Scientist: The site on this target, a DUF2853 family protein from Hyphomicrobiales, sets exposed hydrophobic side chains beside a mixture of acidic and basic ones. How does a binder cover the first without stranding the charges? We start from a 73-residue helical minibinder.

Target: MDHLADVKKYTSSVDEKAVQGLAKTYALVMSKADTRYVAASDPEEVTRVVENFCKKKLGRKESDADLANVVKAQCEKMKADRTKSRITVYYLIAEHFKALSMFHPK

Starting binder: SEFLEKYAEVIKTLYDEIVGKGFMPEKKFKKVAKIALKEIFKYAKEGKVNLSEITIDGLHEFAQSYIIKNFLQ

Structure prediction before any mutation:
């Protein structure tokens, strides 16, 4: 799967190091179709993205409602896609919070 | 191994989230955790992932989603 090409569909000036870092961190998640994609219409999936990525990984302290709105907004940018790659969704969330450098390989 | 230590830590966390909150009996959880572990080793054998590079965060997300989507009905 070409993660960089997919991210480039939805944002500009793509941080290639962050794409690489996300792909490495979540390589296991991307190995199976039912874990690879984000089902944005499923409130439980949105809640898991808020808890696992926004709060736990990014350390965000905003309210659950505010974080869910951010997740939904990023997924809305990808509305043309029937299936939304978890890497691209996470990239757009991290970009929104100006946290892409957290994923640069060392 | 370092991977198995990461997996044990993740399974401890998932036990609290799933069994501790009443979503699944302990006996069933232990079985599905073993199935999830076998799936991870399958992907490593196929070259899809490198066990030494799997992060705790990625492992937790995989195992949580795998167990929920395949075994919680």
């Amino acid at each position: 799967m070409d993660h960089l090409a997919d991210v480039k569909k939805y944002t500009s000036s793509v941080d290639e190091k962050a794409v690489q870092g996300l792909a490495k961190t979540y390589a296991l998640v991307m190995s199976k179709a039912d874990t690879r994609y984000v089902a944005a219409s499923d409130p439980e999936e949105v809640t898991r993205v808020v808890e696992n990525f926004c709060k736990k990984k990014l350390g965000r302290k905003e309210s659950d409602a505010d974080l869910a709105n951010v997740v939904k907004a990023q997924c809305e940018k990808m509305k043309a896609d029937r299936t939304k790659s978890r890497i691209t969704v996470y990239y757009l969330i991290a970009e929104h919070f100006k946290a892409l450098s957290m994923f640069h390989p060392k | 191994s370092e991977f198995l230590e990461k997996y044990a830590e993740v399974i401890k966390t998932l036990y609290d989230e799933i069994v501790g909150k009443g979503f699944m009996p302990e006996k069933k959880f232990k079985k599905v955790a073993k199935i999830a572990l076998k799936e991870i080793f399958k992907y490593a054998k196929e070259g899809k992932v490198n066990l030494s590079e799997i992060t705790i965060d990625g492992l937790h997300e995989f195992a949580q989603s795998y167990i929920i989507k395949n075994f919680l009905q």

Colleague: All structures and outcomes here are model predictions, plausible but untested by experiment. At the start, binder I40, V49, I54 and F62 gather around target L28, while Y43 lies against target S31 and K32. The binder's third helix supplies most of the polar contacts, through D57, E61, Q64, K69 and N70. Each trial mutates the binder and is compared with the best design so far, the parent sequence.

Scientist: What happens with P25S, F41I, Y43K and E61D?

Colleague: The modelled interaction gets much weaker, and the binder has no reliable placement. In the parent sequence, Y43 covers target S31 and K32, and E61 touches target Y26 and N52 and hydrogen-bonds to Y90. A shorter aspartate may not reach that far. P25 and F41 have no steady contacts but could matter to the fold, so the cause stays open.

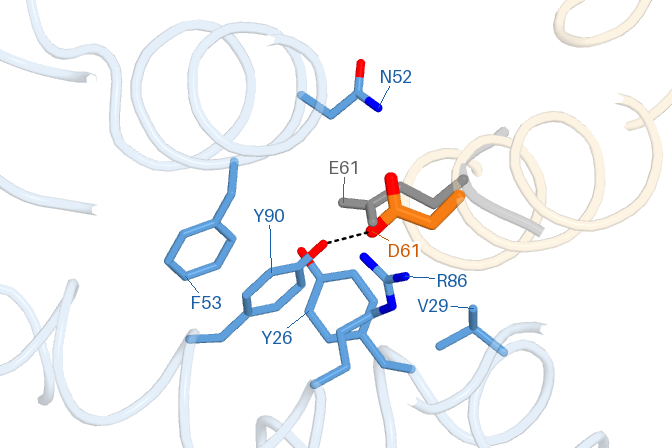
E61D near target Y26, N52 and Y90, with the old side chain gray, the new one orange and target residues blue. Here and below, any dashes link polar atoms that lie close in one sampled model; the text follows the consensus of the predictions, so the two can differ.

Scientist: And Y43K and E61D together with I40V and S65D?

Colleague: Predicted affinity is about the same, so the parent sequence stays. V40 still touches target L28, and K43 keeps the tyrosine's neighbours while hydrogen-bonding to the backbone of target S31. D61 loses target Y26 and Y90 but hydrogen-bonds to N52. D65 adds salt bridges to target R48 and R86, though it sits near the acidic E45. Those bridges may offset the losses.

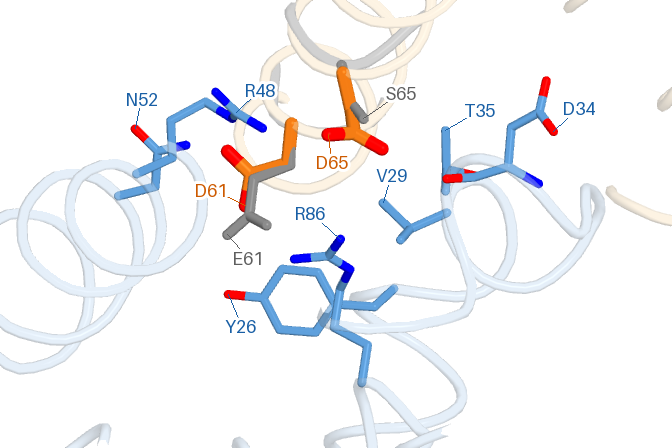
E61D and S65D with target Y26, T35, R48, N52 and R86.

Scientist: What about K48Y and E53D in the loop, with L59Q in the third helix?

Colleague: That set is expected to reduce affinity, and it leaves the binding position uncertain. The original residues only graze target S31, K24 and L28, respectively, so lost contacts explain little. A polar glutamine replacing leucine might disturb the binder's own packing.

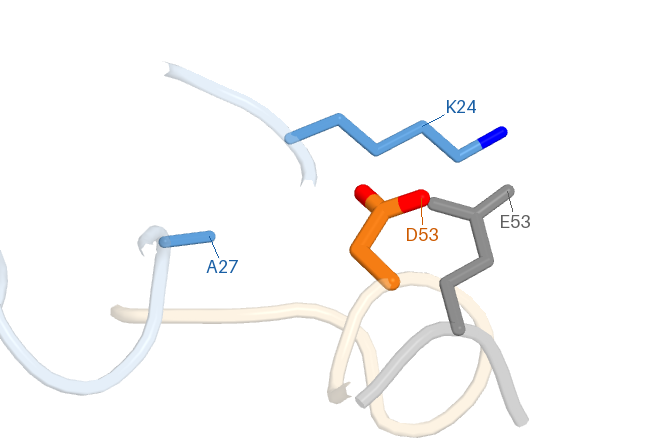
E53D beside target K24 and A27.

Scientist: How does G58A, in the third helix, fare alone?

Colleague: It is expected to enhance affinity, and it joins the parent sequence. Like glycine, the alanine only brushes target T25, L28 and V29. Binder D57 trades its salt bridge with target K57 for contact with K56, and binder T55 loses its hold on target T25. The contacts don't explain the gain, but alanine favors a helix more than glycine does and may steady this one.

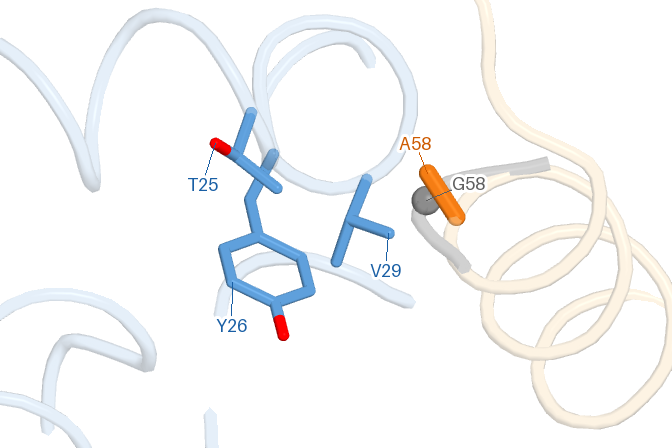
G58A next to target T25, Y26 and V29.

Scientist: What do K48F and K69N do?

Colleague: They make the modelled interaction far weaker, with no dependable arrangement of the complex. Binder K48 is peripheral, but K69 hydrogen-bonds to the backbone of target D34 and Y37 and forms a salt bridge with E45. Short, neutral asparagine cannot make that bridge, which makes it the likelier cause.

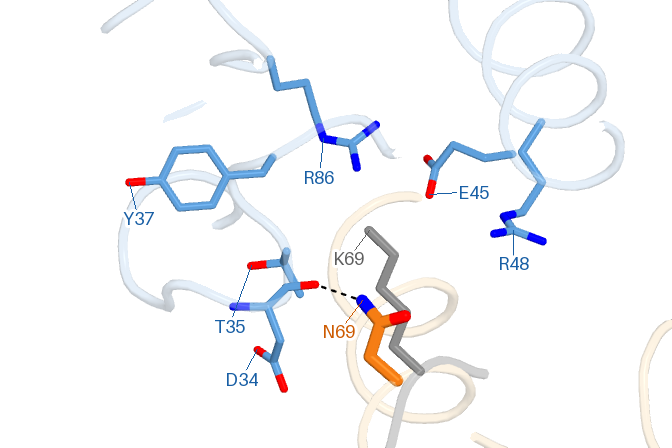
K69N among target D34, Y37, E45 and R86.

Scientist: Suppose we take L59V with N70H, both in the third helix.

Colleague: Expected affinity falls, and the binder sits differently. N70 hydrogen-bonds to target D34 in the parent sequence, and L59 skims target L28. Neither replacement keeps a steady contact. The lost bond could matter, as could valine's poorer fit to a helix.

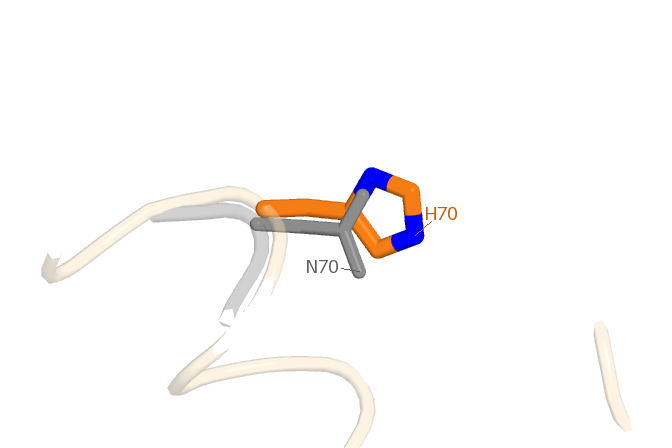
N70H, with the old binder laid onto the new pose and no target residue close enough to draw.

Scientist: And Y7F in the first helix, with H60Y in the third?

Colleague: The modelled interaction gets stronger, and both are carried forward. Binder H60 hardly reaches target N52 and K56, whereas the larger tyrosine ring rests against N52. Position 7 has no steady target contact either way. The added packing is a plausible explanation, though F7 could help within the binder.

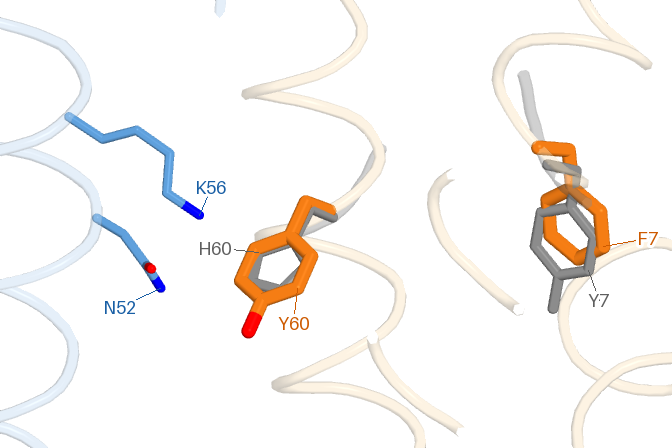
H60Y and Y7F, with target N52 and K56.

Scientist: What comes of E61D, F62L and Y66R, all in the third helix?

Colleague: A large drop in affinity is predicted, and the model cannot place the binder with confidence. The parent sequence has E61 bonded to target Y90, F62 against target L28, V29 and T35, and Y66 against target K32. Leucine offers less surface than phenylalanine, and arginine would bring a positive charge toward a lysine. Any of these may contribute.

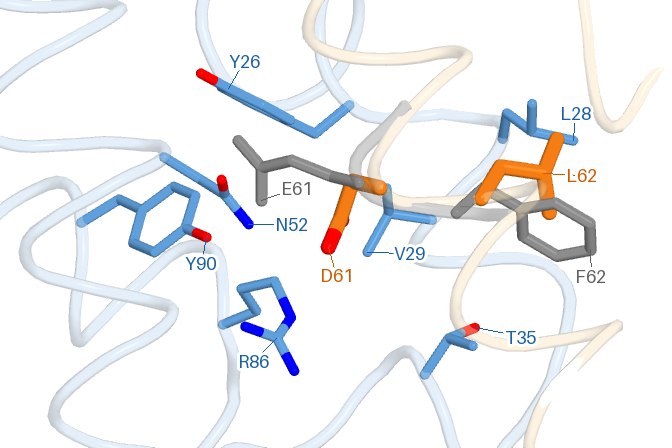
E61D and F62L, laid onto the earlier design's pose, with target L28, V29, T35 and Y90.

Scientist: How about A33S in the second helix, with K69R?

Colleague: Together they are expected to reduce affinity sharply. Binder R69 keeps the lysine's bonds to target D34, Y37 and E45, but now lies near the positive charge of target R48 as well as R86. Position 33 has no steady target contact, so any effect there is probably indirect.

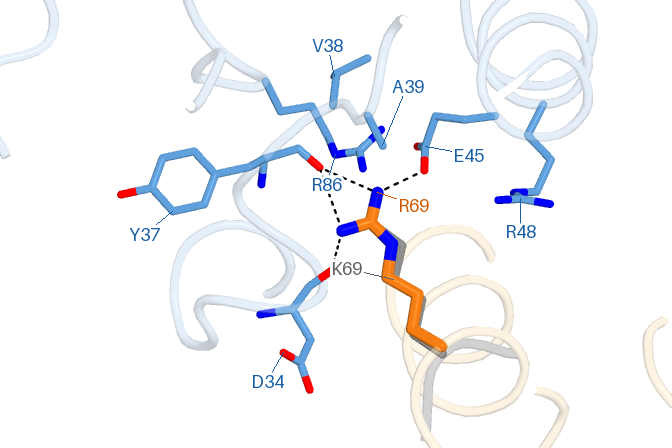
K69R with target D34, Y37, E45, R48 and R86.

Scientist: Then what does K69R do by itself?

Colleague: The modelled interaction weakens, though less severely, so the parent sequence stands. Arginine has the same partners as lysine, and the contacts don't account for the decline. The comparison suggests that A33S adds a cost, perhaps by putting a polar group into the binder's helical packing.

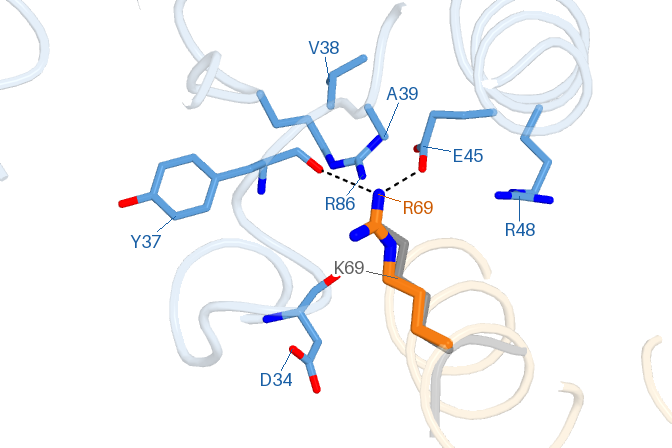
K69R alone, with target D34, Y37, E45 and R86.

Scientist: And N70I alone?

Colleague: That is expected to reduce affinity. Isoleucine cannot make the asparagine's hydrogen bond to target D34 and finds no other steady contact. Binder T55 regains target T25, but F62 and S65 lose target T35, and V49 loses target A27. As with histidine, the missing bond may be part of the cost.

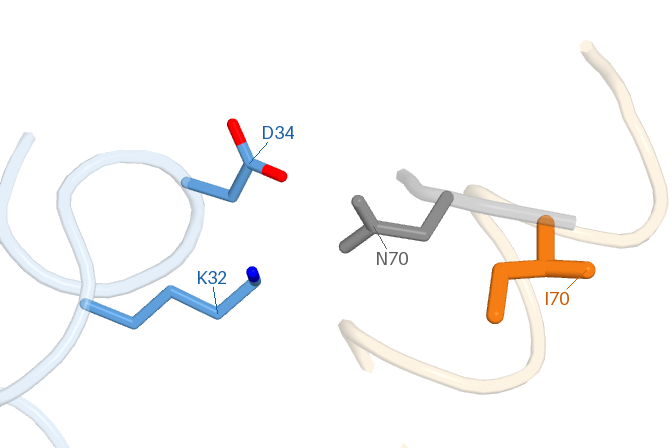
N70I near target K32 and D34.

Scientist: What follows from Y43H, D57Y, E61A and I68L?

Colleague: A much weaker modelled interaction, with no trustworthy binding position. All four sites touch the target in the parent sequence: Y43 at target S31 and K32, D57 at K56, E61 at N52 and Y90, and I68 at R48. Alanine cannot hydrogen-bond to Y90, and removing two acids probably suits this basic stretch of the target poorly.

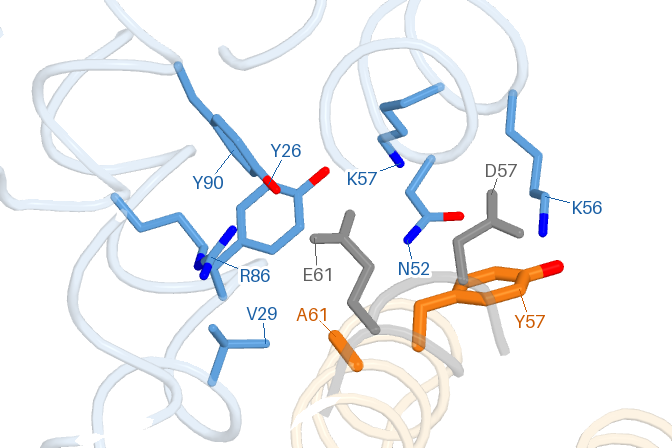
E61A and D57Y, laid onto the earlier design's pose, with target N52, K56, K57 and Y90.

Scientist: What about E39Q, I40T, V49F and E61R?

Colleague: Predicted affinity drops steeply. The binder adopts another position, where none of the new residues holds a steady contact. Binder I40 and V49 lose their packing on target L28, and position 61 its bond to target Y90. A polar threonine at a hydrophobic patch and a charge reversal near the target's arginines are both plausible causes.

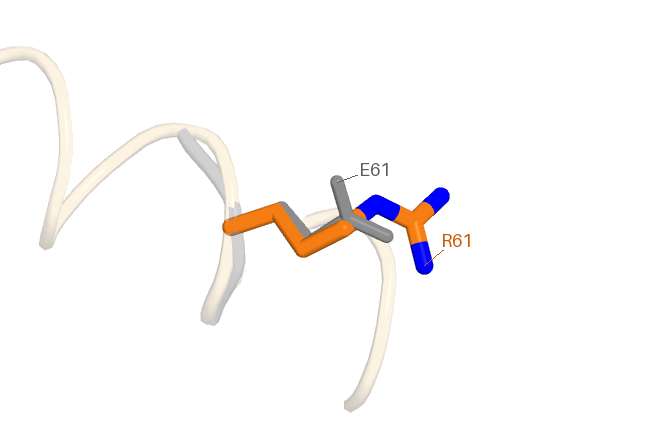
E61R, with the old binder laid onto the new pose and no target residue within drawing range.

Scientist: Consider binder K28V and I35L in the second helix, with F71Y in the third.

Colleague: These are expected to enhance affinity, and all enter the parent sequence. None touches the target steadily, before or after. Elsewhere, binder E17 gains a salt bridge with target K56 and T55 recovers its hydrogen bond to the backbone of target T25, while V49 loses target A27 and F62 loses target V29 and T35. The binder may settle differently, but no single mutation can be credited.

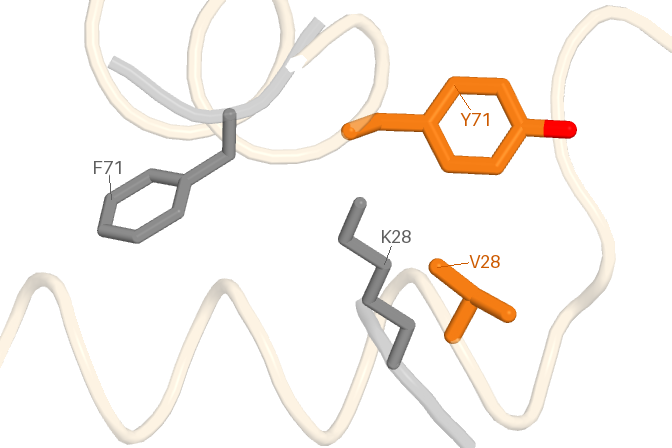
K28V and F71Y, with no target residue near enough to show.

Scientist: And binder D16S, V32L and A63S, combined with K69R?

Colleague: The modelled interaction becomes stronger, so all four are kept. In this parent sequence, K69 only hydrogen-bonds to the backbone of target D34. R69 keeps that bond, packs against D34 and restores the salt bridge with target E45, despite the nearby R48. The other three make no steady target contact, and binder Y60 loses a hydrogen bond to target K56. Arginine may help here because there is a bridge to recover, whereas the earlier lysine already had one. Its companions could also be responsible.

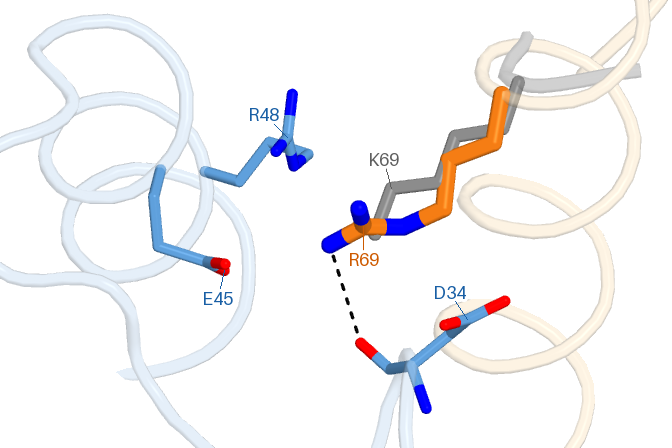
K69R beside target D34, E45 and R48.

Scientist: How do T55Q, A58L, E61G and S65F fare?

Colleague: They are expected to reduce affinity greatly, and no convincing complex emerges. In the parent sequence, T55 bonds to target T25, A58 nestles against target Y26, and E61 bonds to target Y90 and R86. S65 just grazes target D34 and T35. Glycine removes the glutamate's bonds and may loosen the helix, while leucine and phenylalanine could crowd the interface.

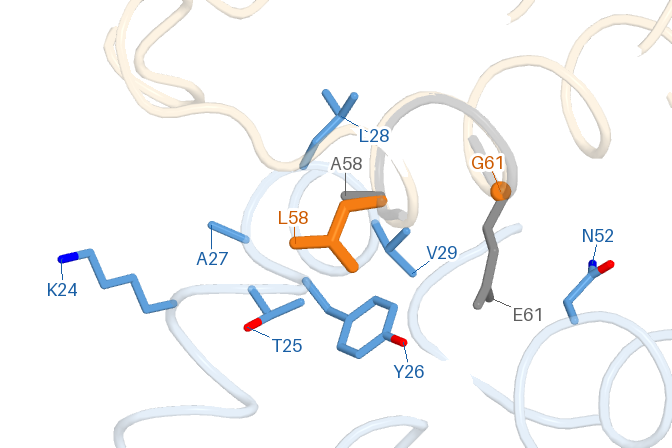
E61G and A58L, laid onto the earlier design's pose, with target T25, Y26, V29 and N52.

Scientist: What does L59F do on its own?

Colleague: The modelled interaction gets weaker. Phenylalanine, like leucine, scarcely touches target L28, and neighbouring binder A58 loses its packing on target Y26. Since the sets containing glutamine or valine here also do worse, leucine may best fit the space that positions this helix.

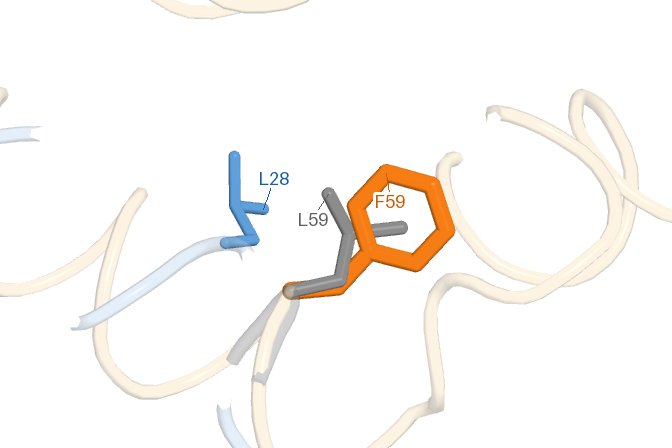
L59F beside target L28.

Scientist: And Y43D with D57Y?

Colleague: Expect a large reduction in affinity. Binder D43 gains a salt bridge with target K32 but loses S31. Y57 still lies against target Y26 and K57, without the aspartate's salt bridge to K57. Binder R69 also swaps its bridge with target E45 for one with D34, losing its backbone bond. The new charge pairs apparently fail to make up for what is lost.

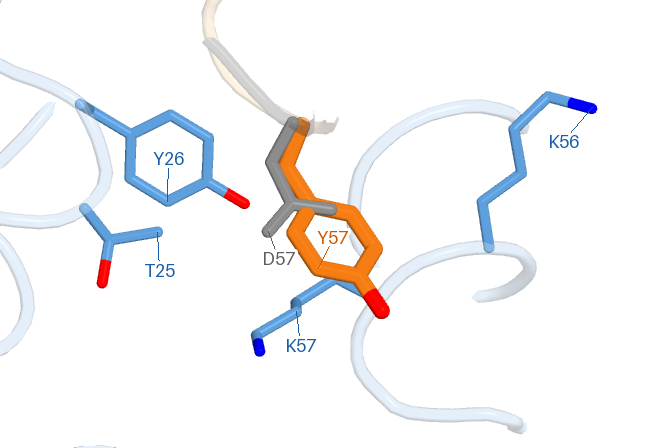
D57Y with target T25, Y26, K56 and K57.

Scientist: What about D57E and Q64E?

Colleague: The modelled interaction is far weaker, and the binder's placement becomes uncertain. In the parent sequence, D57 pairs with target K57, while Q64 rests on target R48 and hydrogen-bonds to N52. E57 keeps the charge but lengthens the side chain, and E64 gives up the amide's ability to donate a hydrogen bond. Geometry may matter as much as charge, though the two effects cannot be separated.

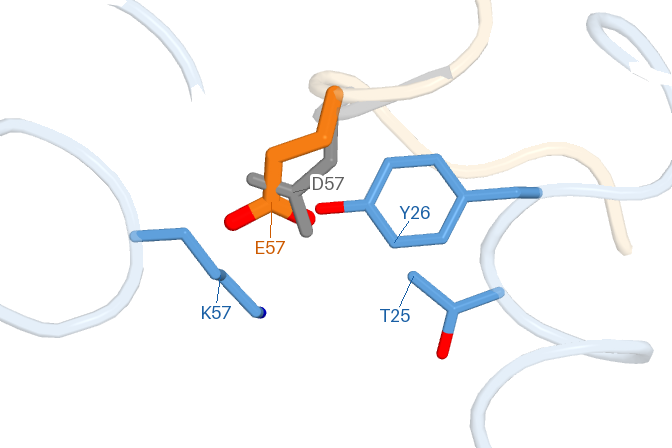
D57E, laid onto the earlier design's pose, with target T25, Y26 and K57.

Scientist: Which design comes out best overall?

Colleague: The one carrying binder Y7F, D16S, K28V, V32L, I35L, G58A, H60Y, A63S, K69R and F71Y. Its predicted affinity is far above that of the starting design, and its interface is modelled with confidence.

Final binder: SEFLEKFAEVIKTLYSEIVGKGFMPEKVFKKLAKLALKEIFKYAKEGKVNLSEITIDALYEFSQSYIIRNYLQ

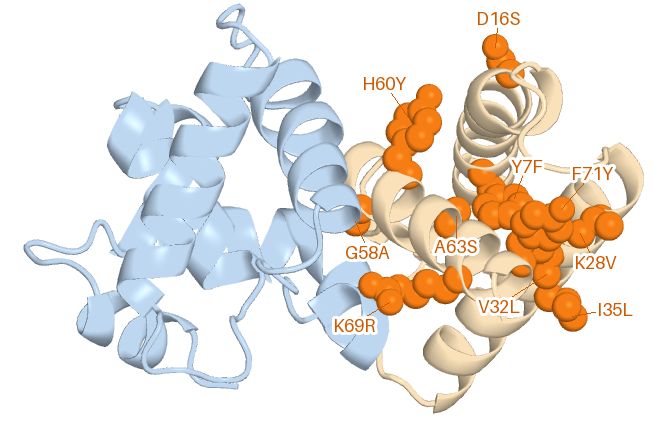
The whole final complex, with the target pale blue, the binder pale orange and side chains that differ from the start as orange spheres.

Scientist: So what does this target want from a binder?

Colleague: The predictions favor hydrophobic side chains at binder positions 40, 49, 54 and 62 around target L28. Beside them, Y43 covers target S31 and K32, E39 pairs with target K32, and T55 bonds to the backbone of target T25. Alanine at 58 is preferred to glycine and fits against target Y26, with leucine best left at 59.

Along the third helix, they favor aspartate at 57 for target K57, glutamate at 61 for target R86 and Y90, and glutamine at 64 for target R48 and N52. Position 69 suits a long, positive side chain reaching target D34 and E45, with the choice of lysine or arginine depending on the rest of the binder. Much of this rests on combined mutations, so individual preferences are tentative.

The predictions argue against removing the acids at 57 and 61, shortening 69 or replacing N70. Shortening 61 is tolerated only in the set that adds an acid at 65. Positions away from the target also deserve care, since changing them can shift predicted affinity in either direction.